The target is the YjcQ protein of an unclassified Collinsella, or possibly one domain of it, with the sequence: MKLSRPFSMTSEKTRRKRGKRHGNATSTGNSSTASGASMAKNDYHVIVYRILLYLYTCLKGGEDVDPKRLDEIALAAGANERYWHYILCSLLDYGFISGAVRVEVDNTFDRVYGLDGACITPRGIEYLTDNSFMAKVRKFLKDAKDIAPFI

The starting design is a minibinder of 86 residues: NSEEQVRRRMKGLKAAARDVVKDPELLETLLRRFSKFEGGGHTYEDAIAELKEILKNDKLPPEFRELVEANKRRSERALRAERAAQ

Modelled complex:
Amino acid sequence: MKLSRPFSMTSEKTRRKRGKRHGNATSTGNSSTASGASMAKNDYHVIVYRILLYLYTCLKGGEDVDPKRLDEIALAAGANERYWHYILCSLLDYGFISGAVRVEVDNTFDRVYGLDGACITPRGIEYLTDNSFMAKVRKFLKDAKDIAPFI
Amino acid sequence: NSEEQVRRRMKGLKAAARDVVKDPELLETLLRRFSKFEGGGHTYEDAIAELKEILKNDKLPPEFRELVEANKRRSERALRAERAAQ
Repeated sequence: MKLSRPFSMTSEKTRRKRGKRHGNATSTGNSSTASGASMAKNDYHVIVYRILLYLYTCLKGGEDVDPKRLDEIALAAGANERYWHYILCSLLDYGFISGAVRVEVDNTFDRVYGLDGACITPRGIEYLTDNSFMAKVRKFLKDAKDIAPFI
Repeated sequence: NSEEQVRRRMKGLKAAARDVVKDPELLETLLRRFSKFEGGGHTYEDAIAELKEILKNDKLPPEFRELVEANKRRSERALRAERAAQ
């Protein structure tokens, strides 16, 4: 399967942080909330960030990957099963993760198995730390007082 | 090539078995059977024969049975396509 660039989501640049704060004069201390920040909870880049960050944390800490923690990311995003596996396949295809295995199934979407053996790759680390979309997600989550641990 | 596709597909079924099959004795048997394909030189005929034997076990979880059946059908189609191209 050939994945188009997930980055083509920028066809509407308005998904990024817009500079229009002019309507929020009621409180200058008003930081972006998750619901008000123009990013949906199931945003592709947000989900990718959470996956890569978790795997990177496991790698740095020498901890085993727990598939339940990954399931919690999908659940928190409200990602349906097809979308979740699309994202996992894209991470494998771009070479951002390894160890997990794509399984092709007749007349339906590919599924990813073996997440307990998944590991972020050096390319994935570079994407997580240096990519502009990942930087925007990190800022978004920090402003919303969500988890955004320093990498 | 066909040998690489066989190896890749059997690796996938092995990973799926680890995730889906809860019975430890059945899982051990399945892992051993799929591991035979980690080396080179296996044909679609070899894979189809192995998957047929696995499907004879009536204790396969339904989800896993579906994955094995789908893989067998895909291998059969690939074999027919390979023969037609001769």

The site runs from Val101 to Asp116 of the target. Val101, Val103 and Tyr113 lie in strands, Glu104, Val105, Asp106 and Gly114 in loops, and Asp116 in a helix. In the starting design, binder helix 1 brings Ala15 against Val101, and Ala16 and Asp19 against Tyr113. Binder helix 4 meets the same tyrosine through Leu67, rests Ala70 against Asp106, and pairs Arg73, Arg74 and Arg77 with the acidic Glu104 and Asp106.

All structures and binding effects described here are computed, with a model's interface score standing in for measurement. Each variant is compared with the baseline, the best design up to that point, which is initially the starting design.

## Variant 1: G12L

G12L, in helix 1, is predicted to destabilize the complex severely. The binder's Gly12 only grazes the target's Val101 and Val103, and with leucine in its place the model finds no reliable binding arrangement. Although leucine would suit valines chemically, there is probably no room for it where the helix approaches the strand. The starting design remains the baseline.

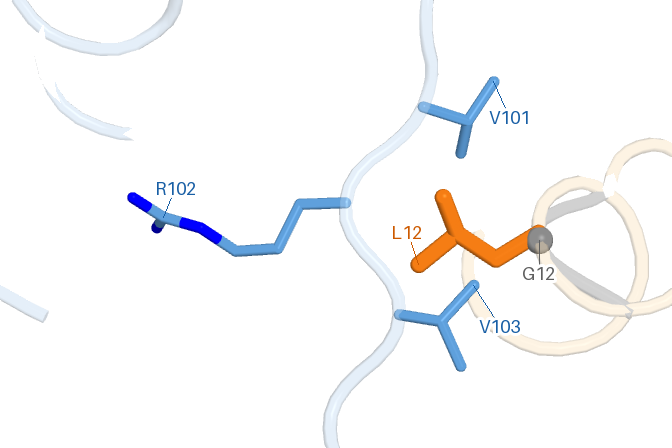
G12L laid onto the baseline pose near Val101, Arg102 and Val103, with the old side chain in gray, the new one in orange and target residues in blue. Each close-up shows one of several predicted models, with close polar atoms joined by dashes; the text counts only contacts that most of the models share.

## Variant 2: A16S

With A16S, one turn further along helix 1, the modelled interface deteriorates. The methyl group of binder Ala16 lies against the target's Tyr113, whereas the serine variant cannot be placed with confidence. Serine is scarcely larger, so the likelier cost is a hydroxyl group in a nonpolar contact. Alanine is kept.

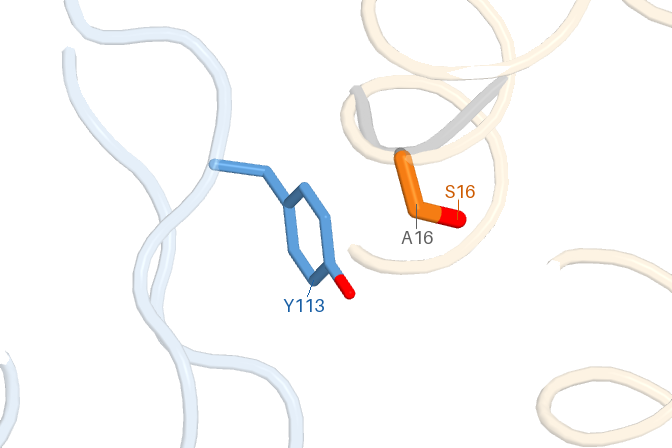
A16S superimposed on the baseline pose, beside the target's Tyr113.

## Variant 3: A15S

The helix 1 mutation A15S is inferior by the score and is set aside. Binder Ala15 rests against the target's Val101, and serine keeps this contact while also reaching Tyr113. Touching more of the target is evidently not enough. The hydroxyl may give up water without finding a good partner, and serine also favors a helix less than alanine does.

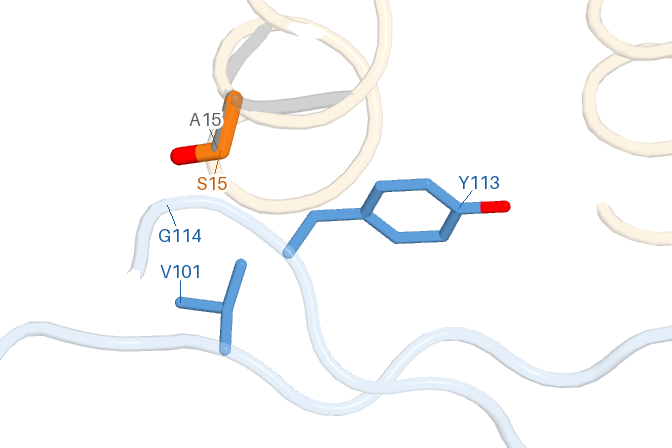
A15S with the target's Val101, Tyr113 and Gly114, the old binder laid onto the new pose.

## Variant 4: A16I

A16I is predicted to diminish binding sharply. Where binder Ala16 fits against the target's Tyr113, isoleucine leaves the docking uncertain. Its side chain is nonpolar but bulky and branched close to the backbone. Taken with the serine result, this suggests that both size and polarity matter here, and the baseline stands.

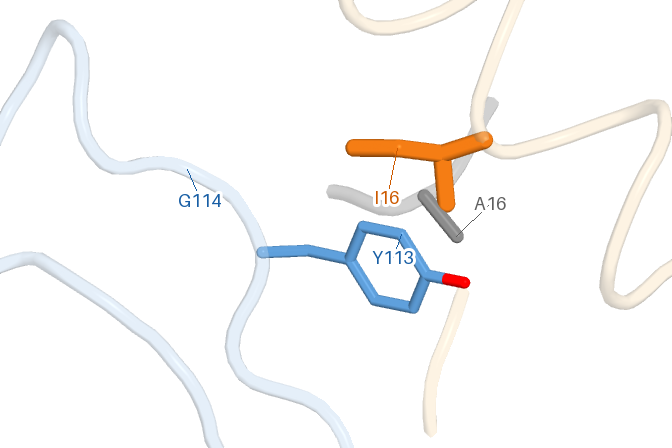
A16I near the target's Tyr113 and Gly114.

## Variant 5: D19K

The modelled interface deteriorates greatly with D19K, also in helix 1. Binder Asp19 lies against the target's Tyr113 and hydrogen-bonds to the backbone of Gly114, but sits close to the like charge of Asp116. Lysine might seem to turn that repulsion into attraction, yet no dependable pose emerges. It cannot accept a hydrogen bond as a carboxylate does, and that interaction probably outweighs the charge penalty. Asp19 stays.

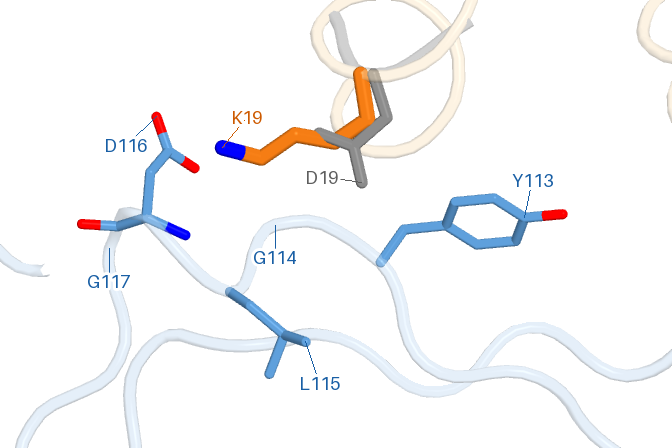
D19K laid onto the baseline pose, alongside target residues Tyr113 to Gly117.

## Variant 6: A16E

A16E is far inferior by the score. The snug contact between binder Ala16 and the target's Tyr113 gives way to a complex that the model cannot settle. Glutamate adds both length and a charge that is costly to bury, and either could explain the result. The mutation is discarded.

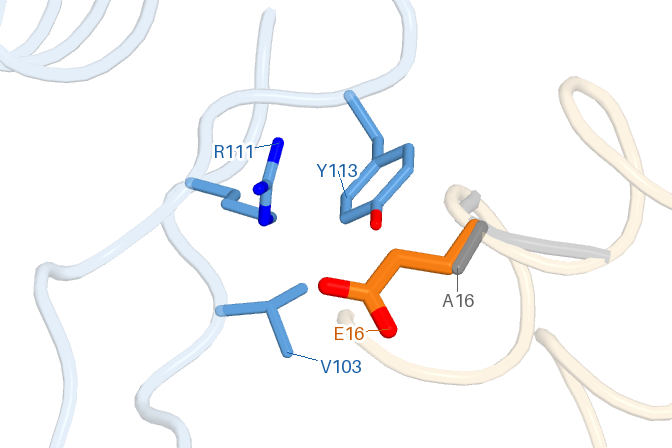
A16E on the baseline pose, with the target's Val103, Arg111 and Tyr113.

## Variant 7: G12F

G12F is predicted to destabilize the complex strongly and is not retained. In place of binder Gly12 and its light touch on the target's Val101 and Val103, phenylalanine yields no credible docked structure. As with leucine, a large side chain seems likely to hold helix 1 away from the strand.

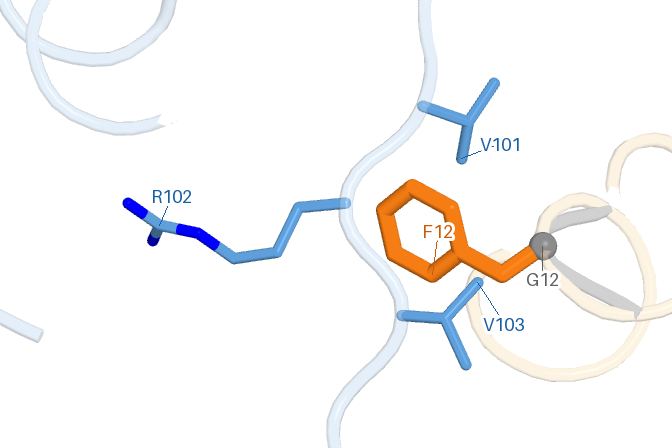
G12F superimposed on the baseline pose near the target's Val101, Arg102 and Val103.

## Variant 8: G12A

G12A is predicted to diminish binding, though less than the larger substitutions do. Binder Ala12 still brushes the target's Val101 and Val103, and now Arg102 as well. Alanine ordinarily stabilizes a helix relative to glycine, so the loss points to a gap too narrow even for a methyl group. Glycine remains.

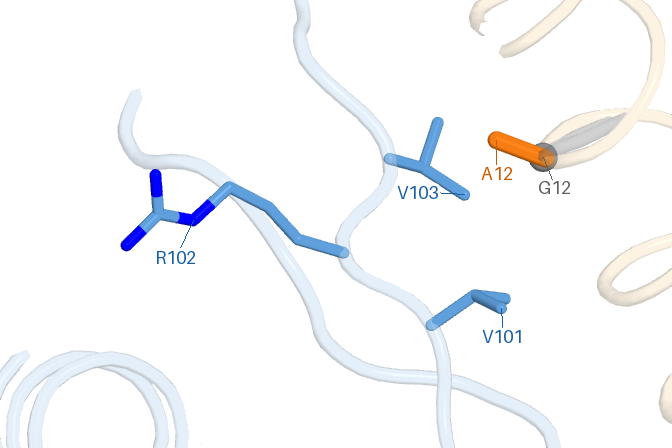
G12A with the target's Val101, Arg102 and Val103, the old binder laid onto the new pose.

## Variant 9: E63D

With E63D, in helix 4, the modelled interface improves, and this variant becomes the baseline. Binder Glu63 has no consistent target contact, and the shorter aspartate only skims the target's Arg5.

The larger changes lie further along the helix. Binder Leu67 gains contact with Val103, the backbone of Ala70 hydrogen-bonds to that of Asp106, and Asn71 bonds to the backbone of Glu104, while Arg73 loses its salt bridge with Asp106. The benefit therefore appears indirect, perhaps a better seating of helix 4 on the target loop.

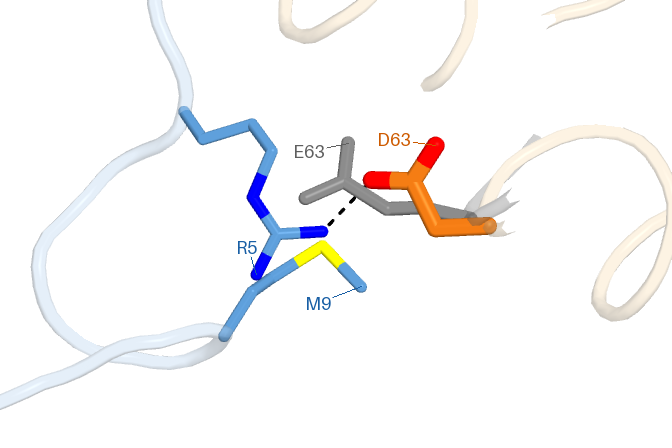
E63D near the target's Arg5 and Met9, the old binder laid onto the new pose.

## Variant 10: D19I

D19I is much inferior to the new baseline by the score. Isoleucine removes the charge near the target's Asp116 and could in principle lie against Tyr113, but the predicted placement becomes unreliable. Like lysine, it cannot reproduce the hydrogen bond from binder Asp19 to the Gly114 backbone, which again looks like the decisive loss. The aspartate is retained.

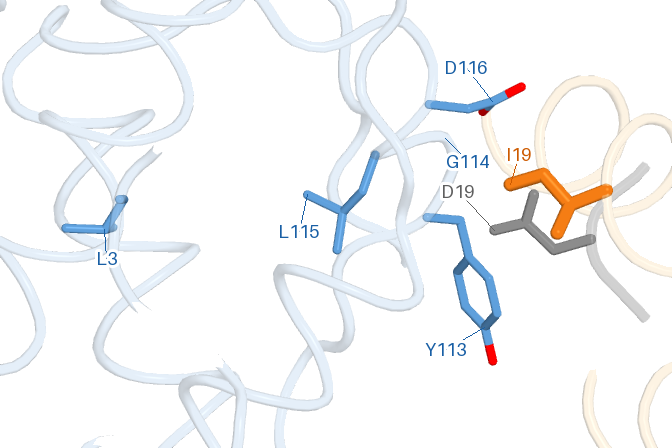
D19I with the target's Leu3 and residues Tyr113 to Asp116.

## Variant 11: N57S

N57S, in a binder loop, is predicted to destabilize the complex. Neither asparagine nor serine makes lasting contact with the target. Nevertheless, the interactions that binder Leu67, Ala70 and Asn71 gained with E63D disappear. The loop may help to position helix 4, although the contacts do not show how. The baseline is unchanged.

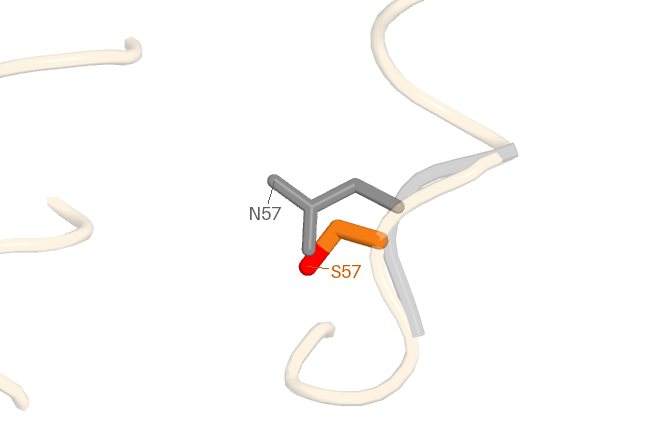
N57S, with no target residue close enough to be drawn.

## Variant 12: D19R

Binding is predicted to diminish markedly with D19R. The contacts of binder Asp19 with the target's Tyr113 and Gly114 give way to a pose too uncertain to interpret. Arginine could pair with Asp116, but it is long and donates hydrogen bonds instead of accepting them. The result supports a need for a short acceptor here, and Asp19 stays.

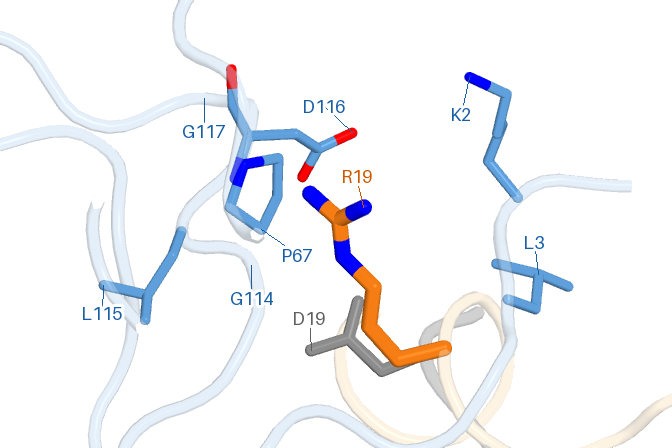
D19R laid onto the baseline pose, with target residues including Lys2, Leu3, Gly114 and Asp116.

## Variant 13: A70E

The modelled interface deteriorates with A70E, in helix 4. In the baseline, binder Ala70 touches the target's Val105 and shares a backbone hydrogen bond with Asp106. Glutamate contacts both and bonds to the Asp106 backbone, but brings its negative charge close to that aspartate.

The pose shifts, and binder Arg74 gains a salt bridge with Asp106. However, binder Arg9 loses its salt bridge with Glu104, Leu67 leaves Val103, and Asn71 no longer bonds to the Glu104 backbone. Repulsion and added bulk plausibly drive these losses, and the mutation is dropped.

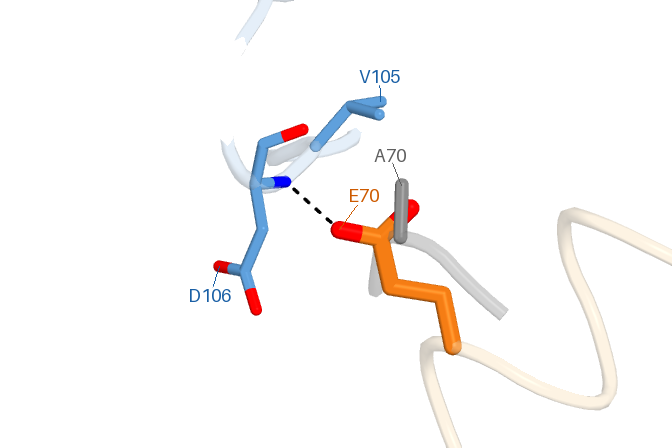
A70E beside the target's Val105 and Asp106.

## Variant 14: R18I

R18I, in helix 1, is inferior by the score and is not adopted. Neither arginine nor isoleucine engages the target steadily at this binder position, so the contacts offer no explanation. A loss of helix stability or of long-range attraction to the acidic site is conceivable.

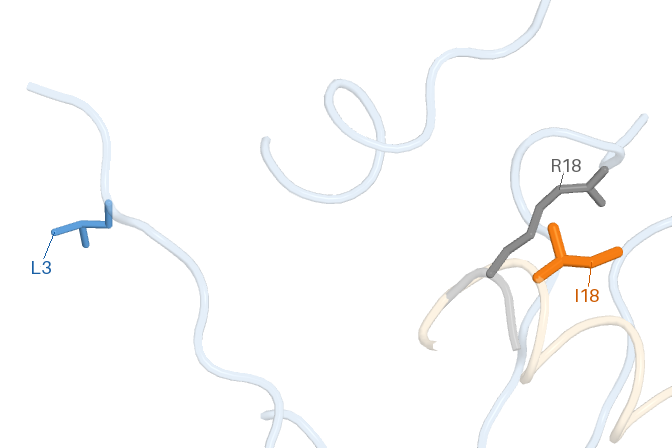
R18I near the target's Leu3.

## Variant 15: A70S

A70S is predicted to boost binding and is carried forward alongside E63D. Binder Ser70 keeps the alanine's contact with the target's Val105, adds contact with Asp106, and bonds to the Asp106 backbone in place of the earlier backbone-to-backbone link. As the pose shifts, binder Arg73 and Arg74 both form salt bridges with Asp106, although Arg74 leaves Val105.

Glutamate also bonds to this backbone, so that bond alone cannot account for the gain. Serine probably succeeds because it provides the bond from a small, uncharged side chain.

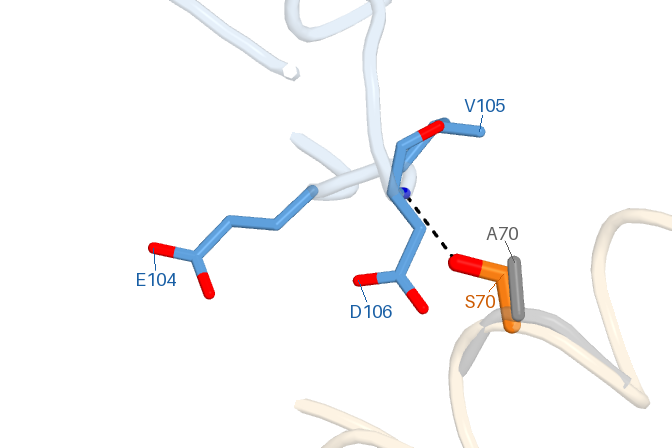
A70S with the target's Glu104, Val105 and Asp106, the old binder laid onto the new pose.

## Variant 16: A16R

A16R is predicted to destabilize the complex substantially. Arginine can stack on aromatic rings, but when it replaces binder Ala16 against the target's Tyr113, the model no longer docks the binder convincingly. This fits a space suited only to a small nonpolar group, and the baseline keeps its alanine.

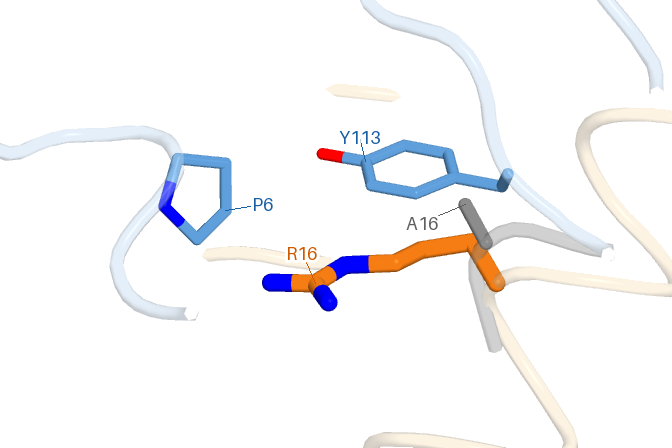
A16R near the target's Pro6 and Tyr113.

## Variant 17: N71Q

N71Q, in helix 4, is superior by the score and joins the baseline. Binder Asn71 and Gln71 both hydrogen-bond to the backbone of the target's Glu104, though the pose shifts. The contacts alone do not explain the gain. Glutamine's extra methylene may allow a more comfortable geometry, and it also suits a helix better than asparagine.

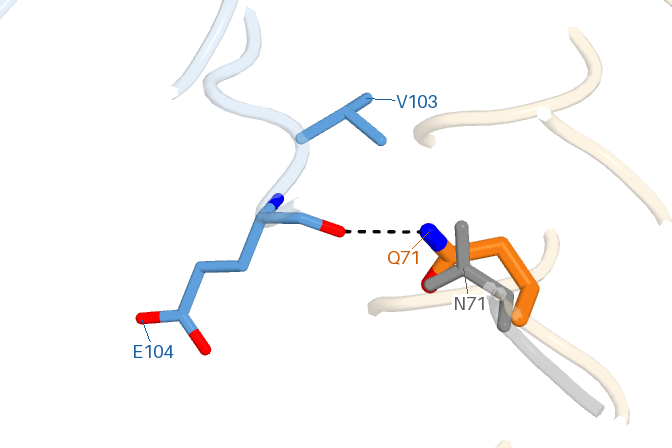
N71Q beside the target's Val103 and Glu104.

## The final design

The best design combines E63D, A70S and N71Q. It is far superior to the starting design by the score, and its interface is predicted with confidence. Its sequence is: NSEEQVRRRMKGLKAAARDVVKDPELLETLLRRFSKFEGGGHTYEDAIAELKEILKNDKLPPDFRELVESQKRRSERALRAERAAQ

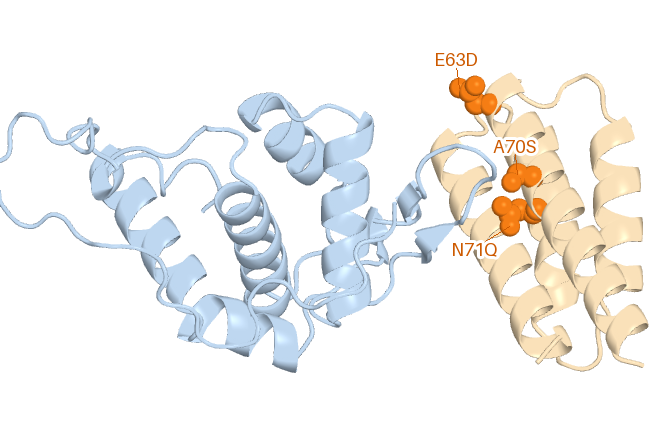
The whole final complex, with the target in pale blue, the binder in pale orange and the side chains that differ from the start as orange spheres.

On binder helix 1, the predictions favor a close, compact fit. Lys11 and Ala15 lie against the target's Val101, and Ala15 and Ala16 against Tyr113. Position 12 is best left as glycine and positions 15 and 16 as alanine. Bulk at 12 or 16 is heavily penalized, and even serine is disfavored at 15 and 16. Position 19 favors aspartate, which bonds to the Gly114 backbone, over a basic or hydrophobic replacement despite the nearby Asp116.

On helix 4, nonpolar Leu67 covers the target's Val105 and Tyr113, while Arg73, Arg74 and Arg77 pair with Asp106, and Arg74 also with Glu104. The predictions favor neutral hydrogen-bonding side chains facing the backbone of this loop: a small serine at 70, where glutamate is best avoided, and the longer glutamine at 71. Away from the main contacts, they favor aspartate at 63 and the retention of Arg18 and Asn57, so positions that hardly meet the target should not be assumed free to change.